A protein surface that mixes hydrophobic and charged side chains poses a double problem: a binder must cover the nonpolar parts closely without leaving a charge buried and unpaired. The S1 RNA-binding domain-containing protein from Actinomycetes presented such a site, made mostly of strands with adjoining loops, to an antibody Fv. All structures and binding effects described here were computed rather than measured.

Target sequence: MTETLLSSGDEIAVTITAVKPFGMFVETAAGVPGLVRGSGADIGDVVRVGVVEFDPAARRFSATLA

Starting design: VH: QVQLVQSGAEVKKPGSSVKVSCKASGGSISMSVISWVRQAPGQGLEWMGWIIPFLGNANYAQKFQGRVIITADESSNTAYMELNSLKSEDTAVYYCAKIDFNSGPFTDSGDSEVEEIWGQGTMVTVSS VL: DIVLTQTPLSLPVSLGDQASISCRSSQSLLNSNGYDLLHWYLQKPGQSPKLLIYKVSNRLSGVPDRFSGSGSGTDFTLKISRVEAEDLGVYFCSQAFSGVTFTFGAGTKLELK

Residues are numbered sequentially along each chain, not by an antibody convention. In the starting model, heavy CDR-H2 lay against target Phe22, Leu35 and Arg37, CDR-H1 and CDR-H3 both reached target Arg60, and light CDR-L3 met target Pro21.

## Mutant 1: CDR-H2 and CDR-H3

Under heavy Trp50→Ser + Phe54→Tyr + Leu55→Phe + Asp100→Tyr, interaction with the target was predicted to be strongly disfavoured. Heavy Trp50, Phe54 and Leu55 had together covered target Phe22, Leu35 and Arg37, while heavy Asp100 formed a salt bridge with target Arg60. The mutant could not be placed reliably. Both packing and charge pairing may have suffered, but no single replacement could be blamed, and the starting design was retained.

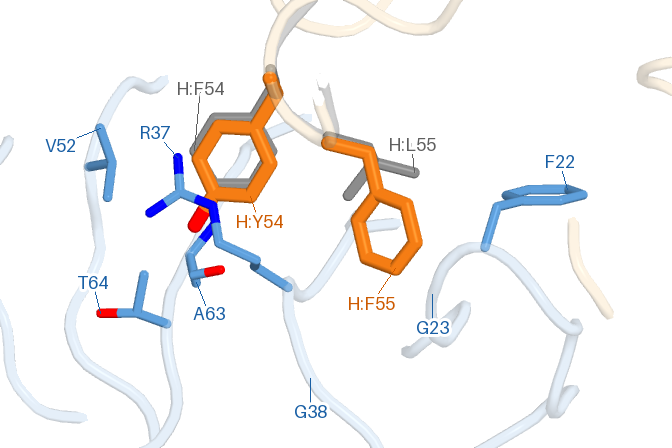
Heavy Phe54→Tyr + Leu55→Phe, overlaid on the earlier pose near target Phe22, Arg37 and Val52, with old side chains gray, new ones orange and target residues blue. The close-ups each come from a single predicted structure, whose polar contacts are dashed; the text follows the consensus of the predictions, so the two can differ.

## Mutant 2: heavy position 54

With heavy Phe54→Met alone, the complex was expected to be far less stable. The phenyl ring had rested against target Leu35, Arg37, Val52, Ser62 and Ala63, and the residue's backbone hydrogen-bonded to that arginine. No dependable binding geometry emerged with methionine. Hydrophobicity alone was apparently insufficient, perhaps because a flexible chain cannot reproduce a flat, rigid ring.

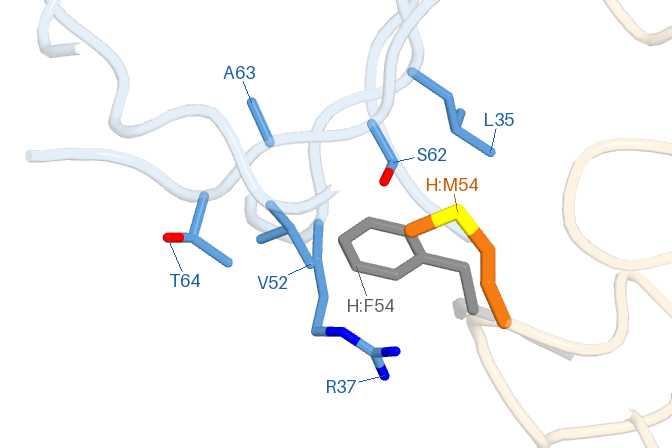
Heavy Phe54→Met beside target Leu35, Arg37, Val52 and Ser62.

## Mutant 3: heavy position 108

Following heavy Asp108→Gly, the complex showed essentially unchanged predicted binding. Neither residue made lasting contact with the target. Elsewhere, some packing was gained, such as heavy Met31 on target Leu35, and some was lost, such as heavy Phe106 on target Phe22. These shifts may have cancelled, and the replacement was not adopted.

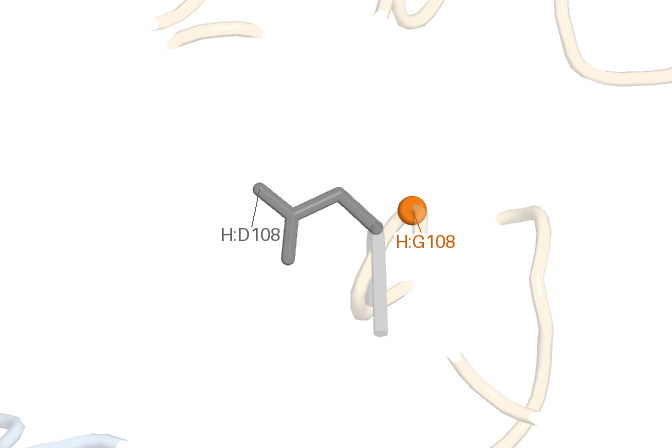
Heavy Asp108→Gly, with no target residue near enough to show.

## Mutant 4: heavy position 101

The effect of heavy Phe101→Asn was to reduce computed binding. Phenylalanine had covered target Phe25, Gly34, Leu35 and Arg60, whereas asparagine only grazed the arginine. A short, polar amide probably left this largely nonpolar patch uncovered. The starting sequence remained the best design so far.

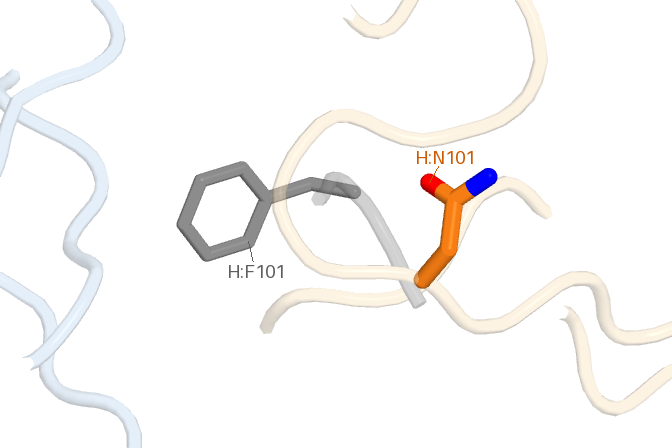
Heavy Phe101→Asn, with the old binder overlaid on the new pose and no target residue within drawing range.

## Mutant 5: heavy position 31

The heavy Met31→Tyr mutant looked like a large step backward in the prediction. Methionine had lain along target Arg60, Phe61 and Ser62, but with tyrosine the model found no convincing arrangement of the complex. A plausible reading is that this spot accommodated a slender, adaptable chain better than a broad ring.

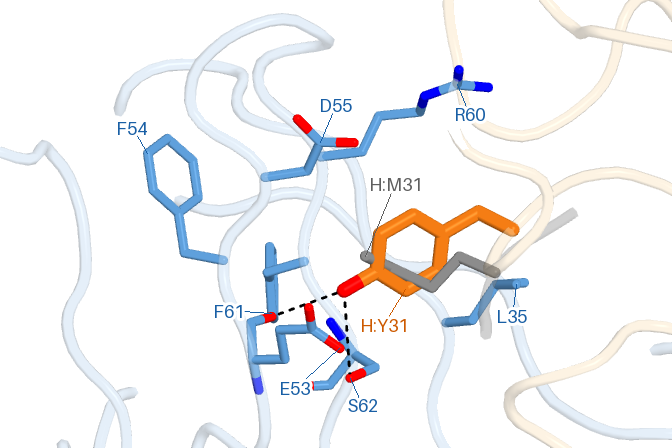
Heavy Met31→Tyr near target Arg60, Phe61 and Ser62.

## Mutant 6: CDR-H2 and the middle of CDR-H3

Taken together, heavy Asn57→Lys + Ala58→Thr + Phe101→Leu + Asn102→Phe amounted to a predicted gain for binding. Heavy Asn102 had touched only target Pro33. Phenylalanine there spread across target Phe25, Pro33, Gly34, Leu35 and Arg60, taking over the surface formerly covered from heavy position 101, where leucine now met target Phe22, Phe25 and Leu35.

Heavy Lys57 reached target Phe22, which the asparagine had not, while heavy Trp50 lost its contact with that ring. Heavy position 58 stayed clear of the target. Fuller nonpolar coverage is a reasonable explanation, although the contributions could not be separated. All four replacements were carried forward.

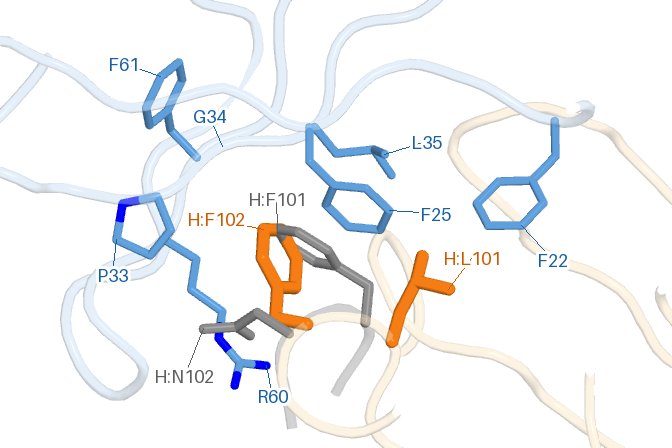
Heavy Phe101→Leu + Asn102→Phe with target Phe22, Phe25, Pro33, Leu35 and Arg60.

## Mutant 7: heavy position 106

Under heavy Phe106→Trp, the modelled interaction was about as favourable as before. In the best design so far, this phenylalanine rested on target Phe25; tryptophan instead brushed target Phe22. The larger ring brought no evident benefit, suggesting a peripheral position, and phenylalanine was kept.

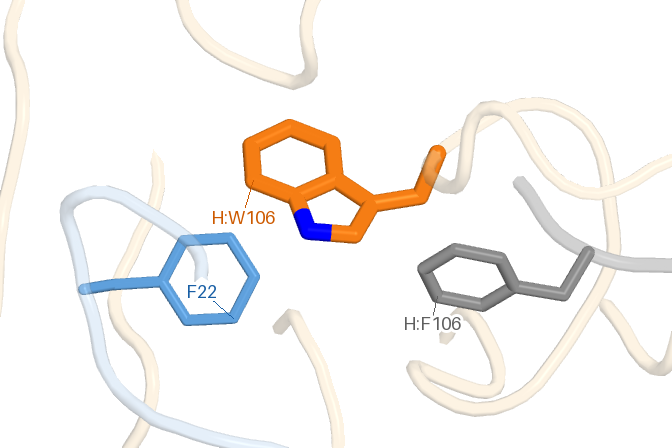
Heavy Phe106→Trp near target Phe22, with the old binder overlaid on the new pose.

## Mutant 8: all three heavy loops

With heavy Ser28→Tyr + Ser30→Phe + Ile52→Asn + Leu101→Pro, the complex was predicted to be much less stable. The two serines had only skirted the acidic edge around target Glu53, but heavy Ile52 and Leu101 had both pressed against target Phe22. The mutant yielded no trustworthy pose. Asparagine is a poor substitute for a hydrocarbon contact, and proline restricts a loop's backbone, though the added rings could also have been responsible. The set was discarded.

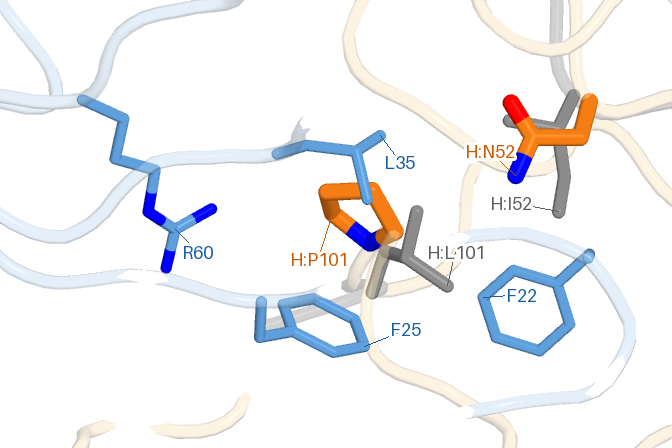
Heavy Leu101→Pro + Ile52→Asn, overlaid on the earlier pose beside target Phe22, Phe25 and Leu35.

## Mutant 9: light position 100

Following light Val100→Leu, the complex showed improved computed binding. Valine had by this stage made only glancing contact with target Pro21, whereas leucine settled against it. One extra carbon probably supplied the reach needed to cover the proline's nonpolar ring. This mutant became the best design so far.

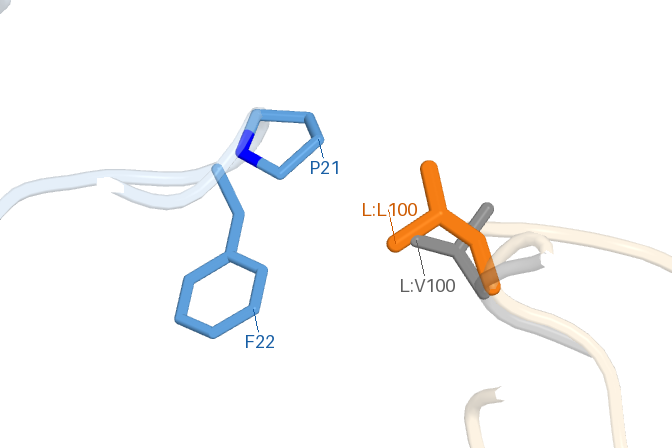
Light Val100→Leu next to target Pro21 and Phe22.

## Mutant 10: light position 99

Light Gly99→Asp left predicted binding much as it was. Although adjacent to the new leucine, neither glycine nor aspartate engaged the target persistently. The carboxylate presumably remained in solvent, and it was not carried forward.

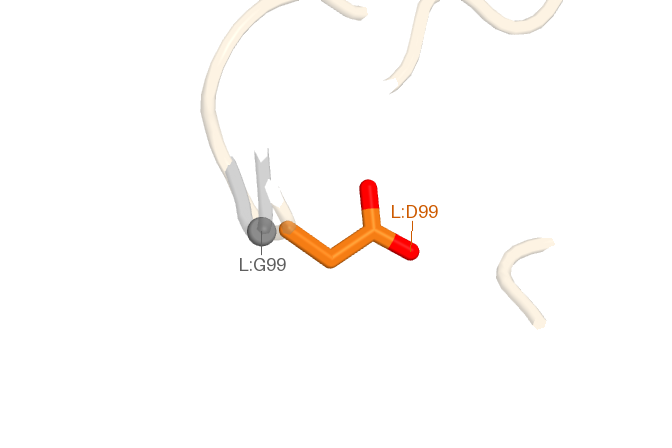
Light Gly99→Asp, with no target residue close enough to appear.

## Mutant 11: heavy position 54 revisited

The heavy Phe54→Thr mutant appeared to be a step backward in modelled binding. Threonine preserved the backbone hydrogen bond to target Arg37, stayed against target Ser62 and added a hydrogen bond to it. However, the packing on target Leu35, Arg37, Val52 and Ala63 disappeared. Neither the new bond nor a fresh contact between heavy Met31 and target Glu53 seemed to compensate. As with methionine, the result pointed to the value of the ring's broad face, so phenylalanine stayed.

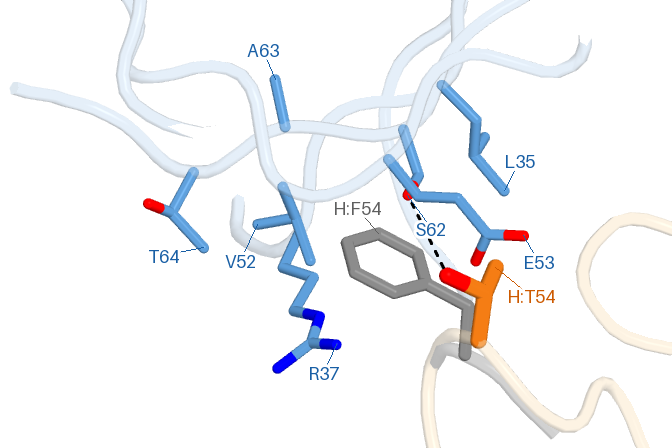
Heavy Phe54→Thr among target Leu35, Arg37, Val52, Ser62 and Ala63.

## Mutant 12: heavy positions 32 and 55

On the computed evidence, heavy Ser32→Tyr + Leu55→Ile was a gain for binding. Tyrosine lightly touched target Arg60, which serine had not engaged, and isoleucine met the same partners as leucine: target Phe22, Leu35 and Arg37. Such small contact changes did not clearly explain the result, nor show which replacement mattered. Both entered the best design so far.

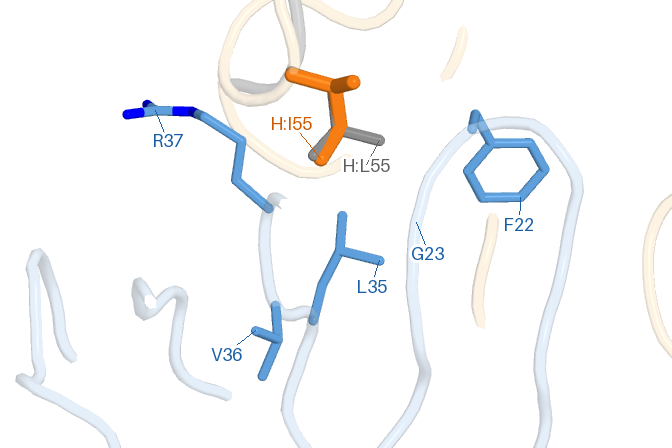
Heavy Leu55→Ile against target Phe22, Leu35 and Arg37.

## Mutant 13: heavy positions 30 and 57

Under heavy Ser30→Lys + Lys57→Met, interaction with the target was predicted to be disfavoured. Lysine at heavy position 30 turned a marginal contact with target Glu53 into a salt bridge, and methionine packed on target Phe22 as heavy Lys57 had. The contacts therefore did not account for the loss. Exposed salt bridges often yield little because both charges give up water, but either replacement could have been at fault. Neither was kept.

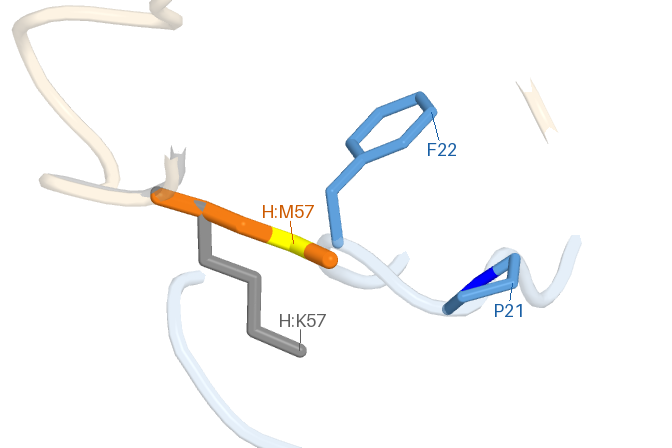
Heavy Lys57→Met beside target Pro21 and Phe22.

## Mutant 14: heavy positions 30 and 32

With heavy Ser30→Asp + Tyr32→His, the complex was expected to be far less stable. Aspartate put a negative charge close to target Glu53, where serine had been neutral, while histidine skimmed target Arg60 much as tyrosine had. Repulsion between the carboxylates was a likely contributor, although the histidine's part was not isolated. The pair was rejected.

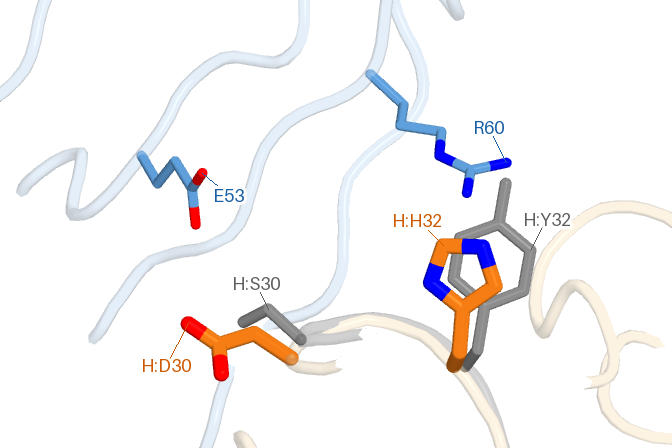
Heavy Ser30→Asp + Tyr32→His with target Glu53 and Arg60.

## Mutant 15: light positions 98 and 99

Following light Ser98→Asp + Gly99→Asp, modelled binding was about the same. Neither original residue had held a contact, and the only addition was a faint one between light Asp98 and target Pro21. As in mutant 10, acidic groups seemed to be tolerated here without finding a charged partner, and they were not adopted.

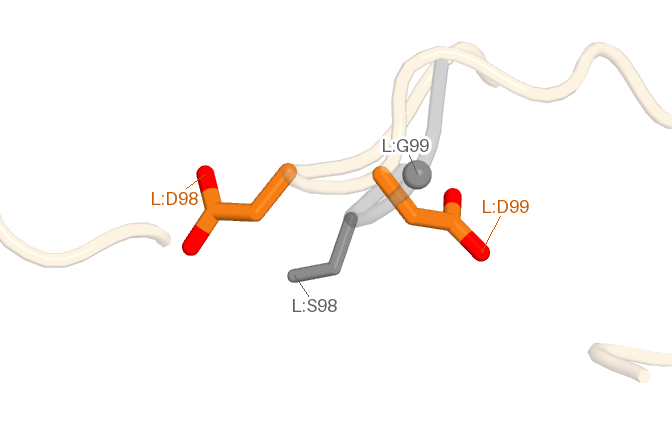
Light Ser98→Asp + Gly99→Asp, with no target residue in drawing range.

## Mutant 16: heavy positions 100 and 102

The combined effect of heavy Asp100→Arg + Phe102→Ser was to reduce predicted binding sharply. Aspartate had paired with target Arg60, and phenylalanine had covered both that arginine and the patch around target Phe25. No reliable complex was obtained. Charge reversal and loss of the ring could each have been damaging, and their shares remained unknown. Both original residues were retained.

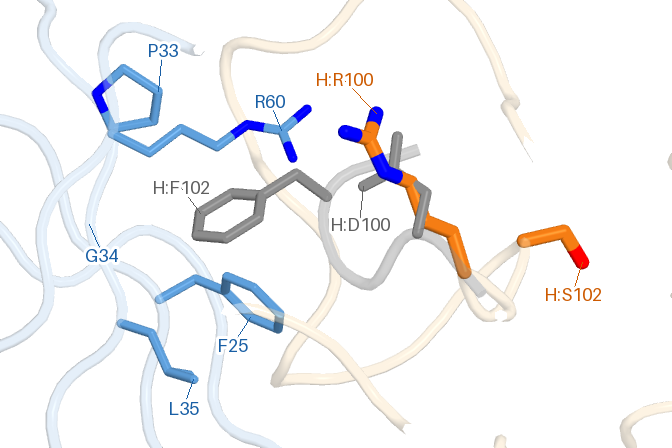
Heavy Asp100→Arg + Phe102→Ser, overlaid on the earlier pose near target Phe25, Pro33, Leu35 and Arg60.

## The resulting design

The best design overall was mutant 12, which carried heavy Ser32→Tyr + Leu55→Ile + Asn57→Lys + Ala58→Thr + Phe101→Leu + Asn102→Phe and light Val100→Leu. It was predicted to bind far better than the starting design, with a confidently modelled interface.

Final design: VH: QVQLVQSGAEVKKPGSSVKVSCKASGGSISMYVISWVRQAPGQGLEWMGWIIPFIGKTNYAQKFQGRVIITADESSNTAYMELNSLKSEDTAVYYCAKIDLFSGPFTDSGDSEVEEIWGQGTMVTVSS VL: DIVLTQTPLSLPVSLGDQASISCRSSQSLLNSNGYDLLHWYLQKPGQSPKLLIYKVSNRLSGVPDRFSGSGSGTDFTLKISRVEAEDLGVYFCSQAFSGLTFTFGAGTKLELK

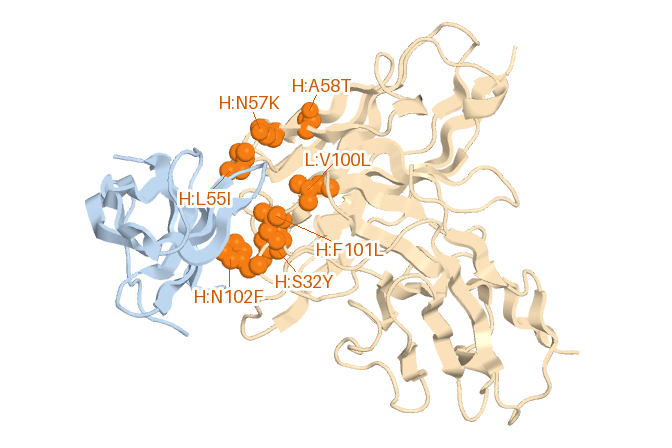
The whole final complex, with the target pale blue, the binder pale orange and side chains that differ from the start as orange spheres.

The predictions favoured close nonpolar coverage of this target. Single replacements gave the clearest support: phenylalanine at heavy 54, over target Leu35, Arg37 and Val52; slender methionine at heavy 31, along target Arg60 to Ser62; a hydrophobic residue at heavy 101, beside target Phe25; and leucine at light 100, against target Pro21. Evidence from combined replacements favoured phenylalanine at heavy 102, across target Phe25 and Pro33 to Leu35, and aspartate at heavy 100, opposite target Arg60. Heavy Ile52, Ile55 and Lys57 completed the packing around target Phe22.

The same predictions argued against exchanging these nonpolar contacts for small polar groups, giving up the ring at heavy 54, or introducing tyrosine at heavy 31. Less directly, they warned against placing like charges beside target Glu53 or Arg60. The replacements tried at heavy 106 and 108 and light 98 and 99 offered little, and a new hydrogen bond or salt bridge was no guarantee of better computed binding.